# Reading a minibinder's interface with the copper chaperone PCu(A)C

The binder covers a surface of PCu(A)C, a copper chaperone from Pseudomonadota, made of methionine-rich strands and neighbouring loops that carry prolines and small side chains.

Target sequence: MRSLLALSLFFAAAACGAPASPSSAHEVHAAAQLSVHDAWATPTPAGVDVSAGYLTITNGAGRTDHLLSATSPRAANVEVHEMSMDGAVMRMRALGRLPVPAGGDVSLAPGGLHLMFFGVQQPFSEGEDIPVRLVFEHAGAIDVTLPVQRTAPTEHSGHTN

Starting binder, 63 residues: QLLRFLIDRFLAGALPDQVFFREGGFLVRFQRDADGTPRIDVFVDDDDDPEAARALKAELERQ

The two are predicted to dock like this:
């Protein structure tokens, strides 16, 4: 029975990944000029149920936006965490909202902000693609794919859905 | 045990440069710096005891 659903996948790919429909060109509005790039996730060893992902968000709109949530079918929970040093103590604090300044960008990278994946049942293997849905206050939902790799992508590796 | 497996493979250079896992109620990170230096970090949140986190880090580093 998978063959009929696979043909539906072909149909869905034509609707989502096929040429940006002409109506997509008319959806540009002042609040919705966000892009996500340099996305990746780190591999996880077998037996580990925590993973990390990284990306850069560029806000070309004239208004600050906020990342409100992240989800993935590969994890029970996805959170934005901020790492900091408090005296001699390392802290990792979950953020409820992540501001992305008007005309600026925010980078999630090792040593700073992280997408933390919790309750990962199937470890992230190098070469997989991890689907993530980001929900912004003004831009709405943006779907991205995080390739699993050991090192950050090289500069100019664009990755948007 | 998972901890022994992770420590042995990390020291052998067989893990990714950054691995997060949970141990002793804390989030722990094994990280290899750009110069190859291994590091172990134990993170706290607002409810954790920082002294317990430091004790765990010291124990892991004795491995």
């Amino acid at each position: 029975m998978r063959s009929l659903l696979a043909l539906s996948l072909f149909f869905a790919a034509a609707a989502c990944g096929a040429p940006a429909s002409p109506s997509s060109a008319h959806e540009v509005h002042a609040a919705a000029q966000l892009s996500v790039h340099d996305a990746w996730a780190t591999p996880t060893p077998a037996g580990v149920d925590v993973s990390a992902g990284y990306l850069t968000i560029t806000n070309g709109a004239g208004r600050t936006d906020h990342l409100l949530s992240a989800t993935s079918p590969r994890a029970a929970n996805v959170e934005v965490h901020e790492m900091s040093m408090d005296g001699a103590v390392m802290r990792m604090r979950a953020l409820g909202r992540l501001p992305v300044p008007a005309g600026g960008d925010v980078s999630l990278a090792p040593g700073g902000l992280h997408l933390m994946f919790f309750g990962v049942q199937q470890p992230f293997s190098e070469g997989e693609d991890i689907p993530v849905r980001l929900v912004f206050e003004h831009a709405g939902a943006i779907d991205v794919t995080l390739p699993v790799q050991r090192t950050a992508p090289t500069e100019h590796s664009g990755h948007t859905n | 045990q998972l901890l022994r497996f992770l420590i042995d493979r990390f020291l052998a250079g067989a893990l990714p440069d950054q691995v997060f896992f949970r141990e002793g109620g804390f989030l722990v990170r094994f990280q290899r710096d750009a110069d190859g230096t291994p590091r172990i970090d134990v993170f706290v949140d607002d409810d954790d005891d920082p002294e317990a986190a430091r004790a765990l880090k010291a124990e892991l580093e004795r491995q």

All structures and binding outcomes here come from computation, not measurement. Each candidate is compared with the baseline, the best design so far. Residues belong to the binder unless marked as the target's.

## 1. F20K/D46P

Problem: Should we expect F20K/D46P to leave binding intact, or change it?

Solution: Change it, much for the worse, the prediction says. F20, on the first strand, sits among target V50, A52, M92, H114 and M116, while loop residue D46 grazes target R91. The candidate cannot be placed reliably. Burying lysine's charge in a greasy pocket is a plausible cause, though proline may contribute.

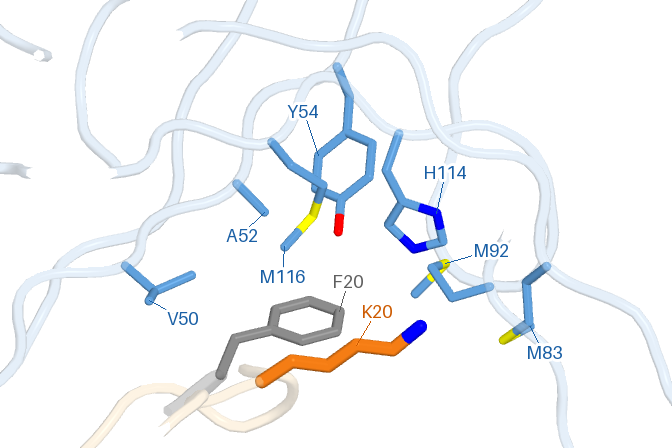
F20K laid onto the baseline pose near target V50, A52, M92, H114 and M116, with the old side chain gray, the new orange and target residues blue. The close-ups each come from a single predicted structure, whose polar contacts are dashed; only those that persist from model to model count as bonds in the text.

## 2. G24R

Problem: Does G24R improve binding, or is it a liability?

Solution: It improves predicted binding and joins the baseline. Neither glycine nor arginine at this loop position holds a steady contact with the target, so the contacts leave the gain unexplained.

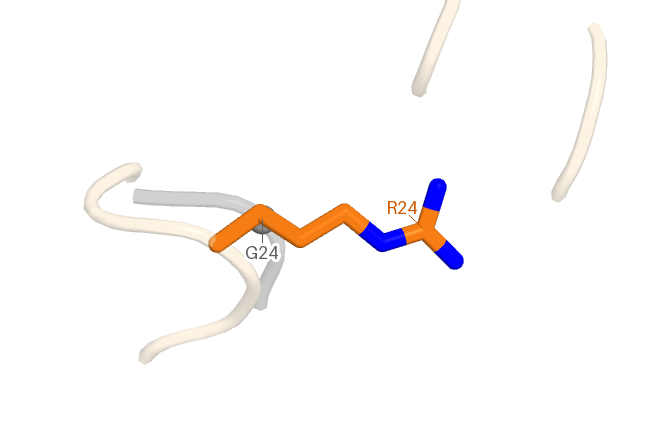
G24R, with no target residue close enough to draw.

## 3. F5Y/L6W

Problem: If F5Y/L6W were adopted, would it be worth keeping?

Solution: No, predicted binding declines sharply. In the first helix, L6 rests against target P45 and V48. Tryptophan also reaches target A46 and G47, while L2 loses that glycine and Y5 loses F5's faint contacts. Extra bulk may crowd this target loop, but neither swap is tested alone.

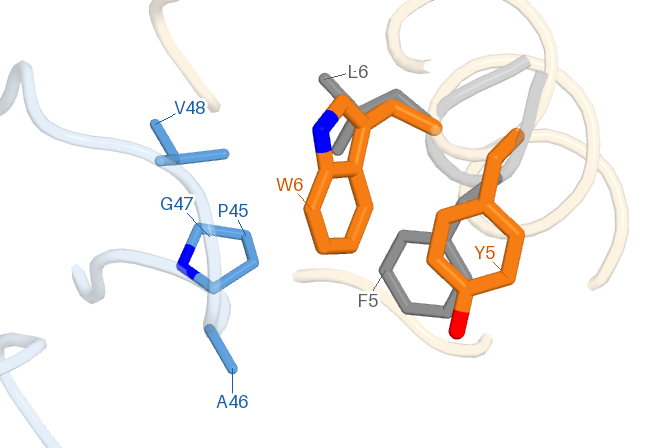
F5Y/L6W beside target P45, A46, G47 and V48.

## 4. R22H

Problem: Should we expect R22H to preserve binding, or change it?

Solution: Preserve it, by prediction; the baseline stays. On the first strand, R22 forms a salt bridge with target D49 and touches target V50. Histidine leans on target F118 instead, suggesting that the bridge is dispensable.

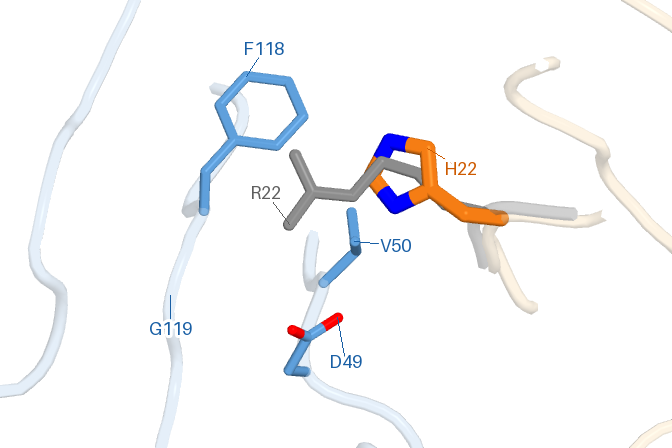
R22H near target D49, V50 and F118.

## 5. D41E/D45Q

Problem: Does D41E/D45Q help binding, or hinder it?

Solution: It helps predicted binding, and both swaps carry forward. On the third strand, the longer E41 settles against target M90, which aspartate only brushed. Loop residue Q45 meets target M92, and the backbone hydrogen bond to target R91 passes from position 45 to D46, which loses its salt bridge there. Better reach toward the methionines may help, though the credit cannot be divided.

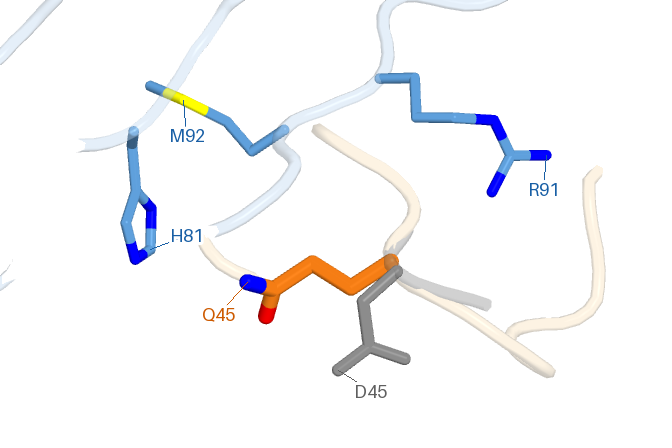
D45Q beside target H81, R91 and M92.

## 6. F20W

Problem: Would F20W be worth keeping for binding purposes?

Solution: No, modelled binding declines. Tryptophan touches the same pocket residues as phenylalanine, but V44 loses contact with target V89. The larger ring may nudge the binder out of its best fit.

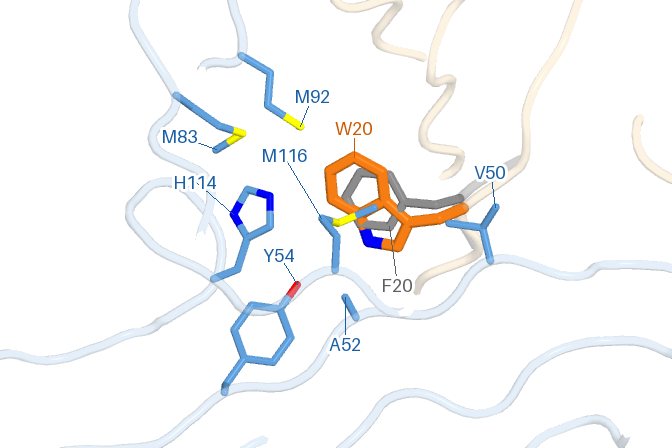
F20W among target V50, A52, M92, H114 and M116.

## 7. V44S

Problem: Should we expect V44S to leave binding intact, or alter it?

Solution: Alter it, for the worse, in the prediction. Serine keeps the third strand's backbone hydrogen bonds with target M90 and M92, but trades valine's packing against target V89 and R91 for a hydrogen bond to that arginine. Q45 also loses target M92. The polar bond apparently cannot replace nonpolar contact.

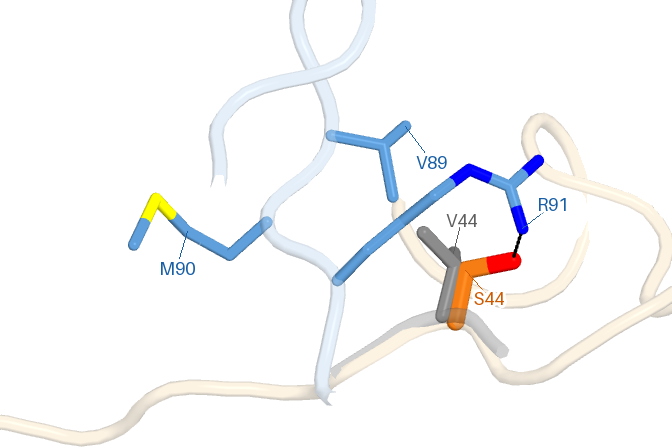
V44S beside target V89, M90 and R91.

## 8. F20L/L27I

Problem: Does F20L/L27I improve binding, or is it a liability?

Solution: It is a large predicted liability. Of F20's partners, leucine retains only target M116. On the second strand, L27 spans target M92 and M116, whereas isoleucine reaches just the former. Together the swaps probably leave the hydrophobic patch underfilled.

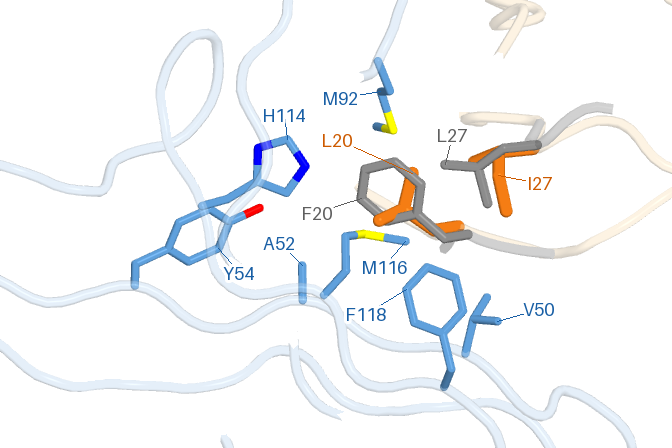
F20L/L27I near target V50, A52, M92 and M116.

## 9. I7V/F20W

Problem: If I7V/F20W were adopted, would it earn its place?

Solution: No, computed binding falls steeply. W20 loses target V50, and E41 slips off target M90. Position 7, in the first helix, has no steady target contact either way. Since F20W alone costs less, I7V may add harm through the binder's own packing.

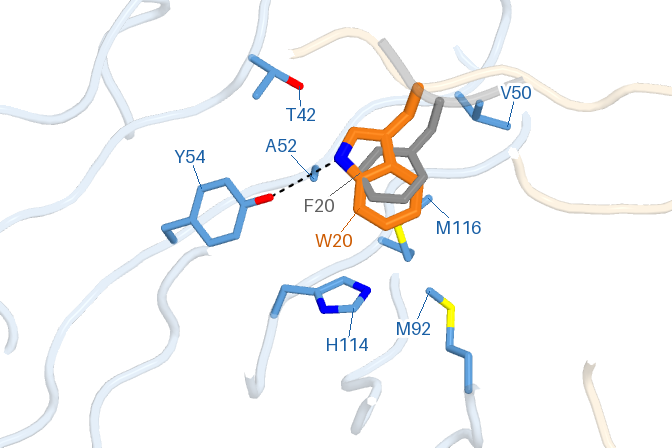
F20W in this candidate, near target V50, A52, M92 and H114.

## 10. E41L

Problem: Should we expect binding to hold steady with E41L, or change?

Solution: It is predicted to change, much for the worse. Glutamate lies against target M90, while leucine finds no lasting partner. Q18's hydrogen bond to target Y54 and F20's contact with target V50 also vanish, suggesting a wider shift. A nearby methionine does not guarantee that a greasier residue fits.

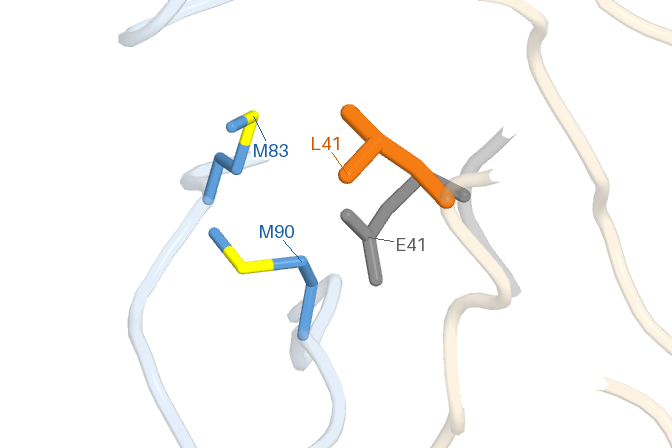
E41L near target M83 and M90.

## 11. A14E

Problem: Is A14E an asset to binding, or a liability?

Solution: Neither; it is predicted to be neutral and is not adopted. This loop position makes no steady target contact before or after, which may be why it tolerates a charge.

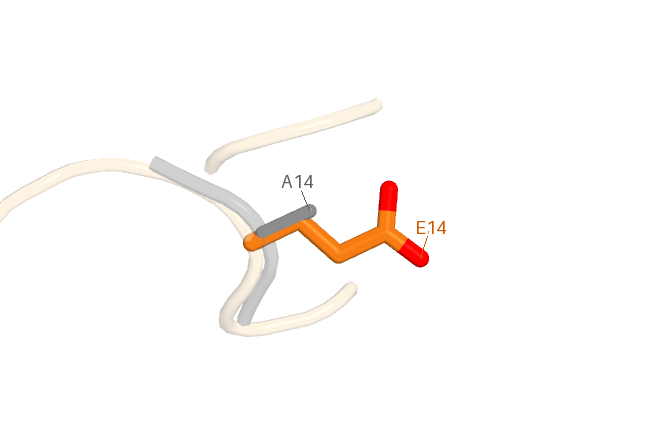
A14E, with no target residue within drawing range.

## 12. L11Y

Problem: If L11Y were adopted, would it be worth keeping?

Solution: Yes, predicted binding improves, and it enters the baseline. Neither residue at this first-helix position steadily touches the target. An effect on the binder's fold is possible, but the contacts offer no explanation.

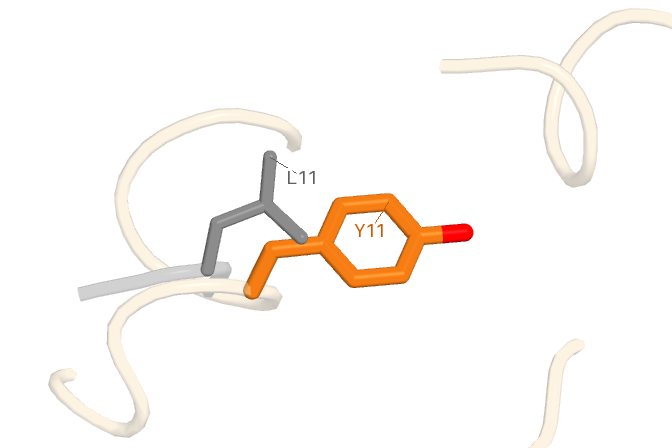
L11Y, with no target residue near enough to show.

## 13. V42N

Problem: Should we expect V42N to leave binding intact, or change it?

Solution: Change it, with a severe predicted loss. V42 only skims target M90, yet the candidate has no dependable binding arrangement. Asparagine favors strands less than valine does, so it may unsettle the third strand, which pairs with the target's backbone.

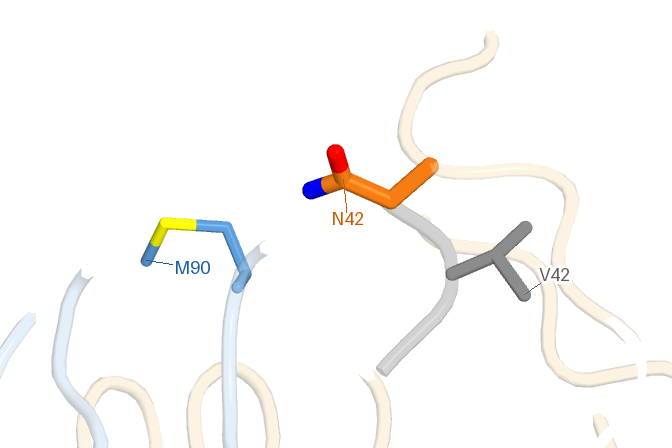
V42N laid onto the baseline pose beside target M90.

## 14. D17E

Problem: Does D17E improve binding, or weaken it?

Solution: Neither; predicted binding is about the same, so D17 stays. Aspartate in this loop lightly touches target R150 and T151, while glutamate forms a salt bridge with that arginine. Such bridges can gain little when water competes for both charges.

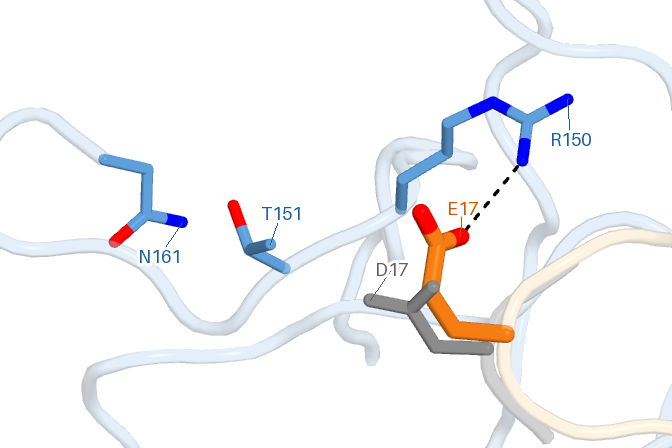
D17E near target R150 and T151.

## 15. F20K/L27D

Problem: Would F20K/L27D be worth keeping for binding purposes?

Solution: No, expected binding drops heavily. F20 and L27 both cover target M92 and M116, and with both charged no convincing complex emerges. As in candidate 1, the cost of burying charge is a likely reason, although F20K is never tested alone.

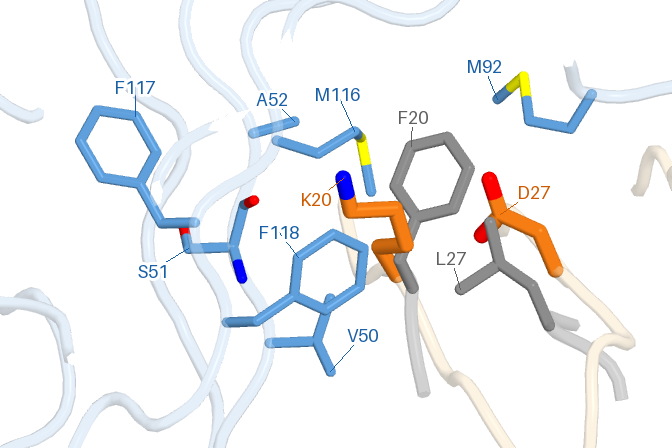
F20K/L27D laid onto the baseline pose near target V50, M92, M116 and F118.

## 16. L15E/V19M

Problem: Should we expect L15E/V19M to preserve binding, or change it?

Solution: Change it, greatly for the worse, by prediction. Loop position 15 and first-strand position 19 still touch target P45, and the former keeps its backbone hydrogen bond to target R150. E41 loses target M90 while F43 gains target R91. These modest shifts do not explain so large a loss.

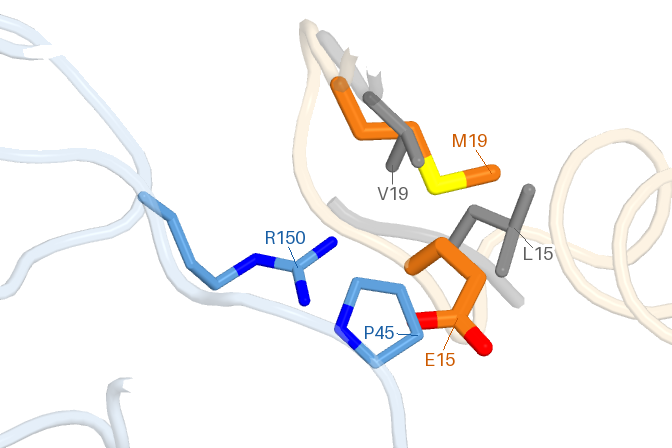
L15E/V19M beside target P45 and R150.

## 17. Q18D/R29W

Problem: Does Q18D/R29W improve binding, or is it a liability?

Solution: It is a serious liability in the prediction. On the first strand, D18 keeps the hydrogen bond to target Y54 and adds contact with target T42 and P110. On the second, W29 presses against target M83, P110 and G111, where arginine made only glancing contact. F20, however, loses target V50, so the added contacts may come at the pocket's expense.

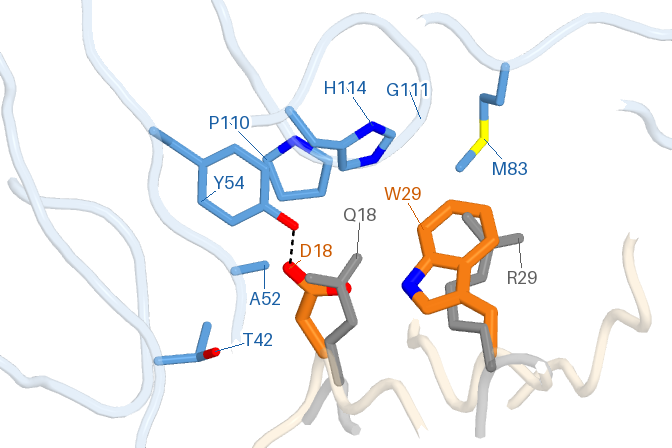
Q18D/R29W near target T42, Y54, M83, P110 and G111.

## The resulting design

The best design is candidate 12, carrying L11Y/G24R/D41E/D45Q. Its predicted binding is far better than the starting binder's, and its interface is modelled with confidence.

Final sequence: QLLRFLIDRFYAGALPDQVFFRERGFLVRFQRDADGTPRIEVFVQDDDDPEAARALKAELERQ

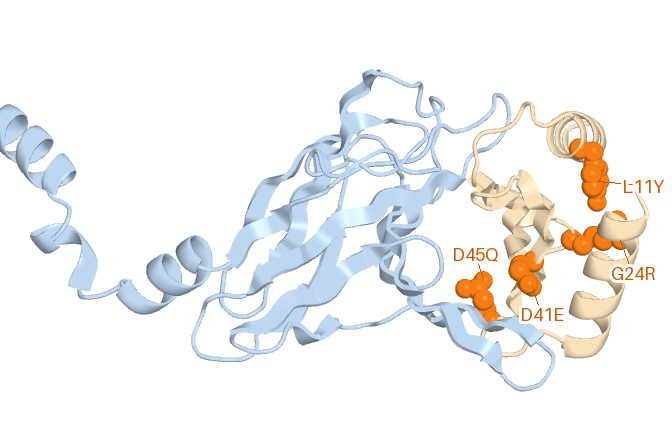
The final complex, with the target pale blue, the binder pale orange and side chains that differ from the start as orange spheres.

## What this target wants

The predictions favor phenylalanine at position 20, in the pocket of target V50, A52, M92, H114 and M116, with leucine at 27 alongside. They also favor a third strand that pairs with the backbone of target M90 and M92, with glutamate at 41 and valines at 42 and 44. F43, never varied, covers the target's methionines, and Q45 adjoins it. Around target P45, the favored design keeps the aliphatic L6, L15 and V19. Tyrosine at 11 and arginine at 24 help without steady target contact.

The predictions argue against tryptophan at 20, leucine at 41 and small polar residues at 42 or 44. Paired swaps also caution, less specifically, against charge at 15, 20 or 27, a smaller residue at 20, and tryptophan at 6 or 29. Added contacts alone are a poor guide to predicted binding on this surface.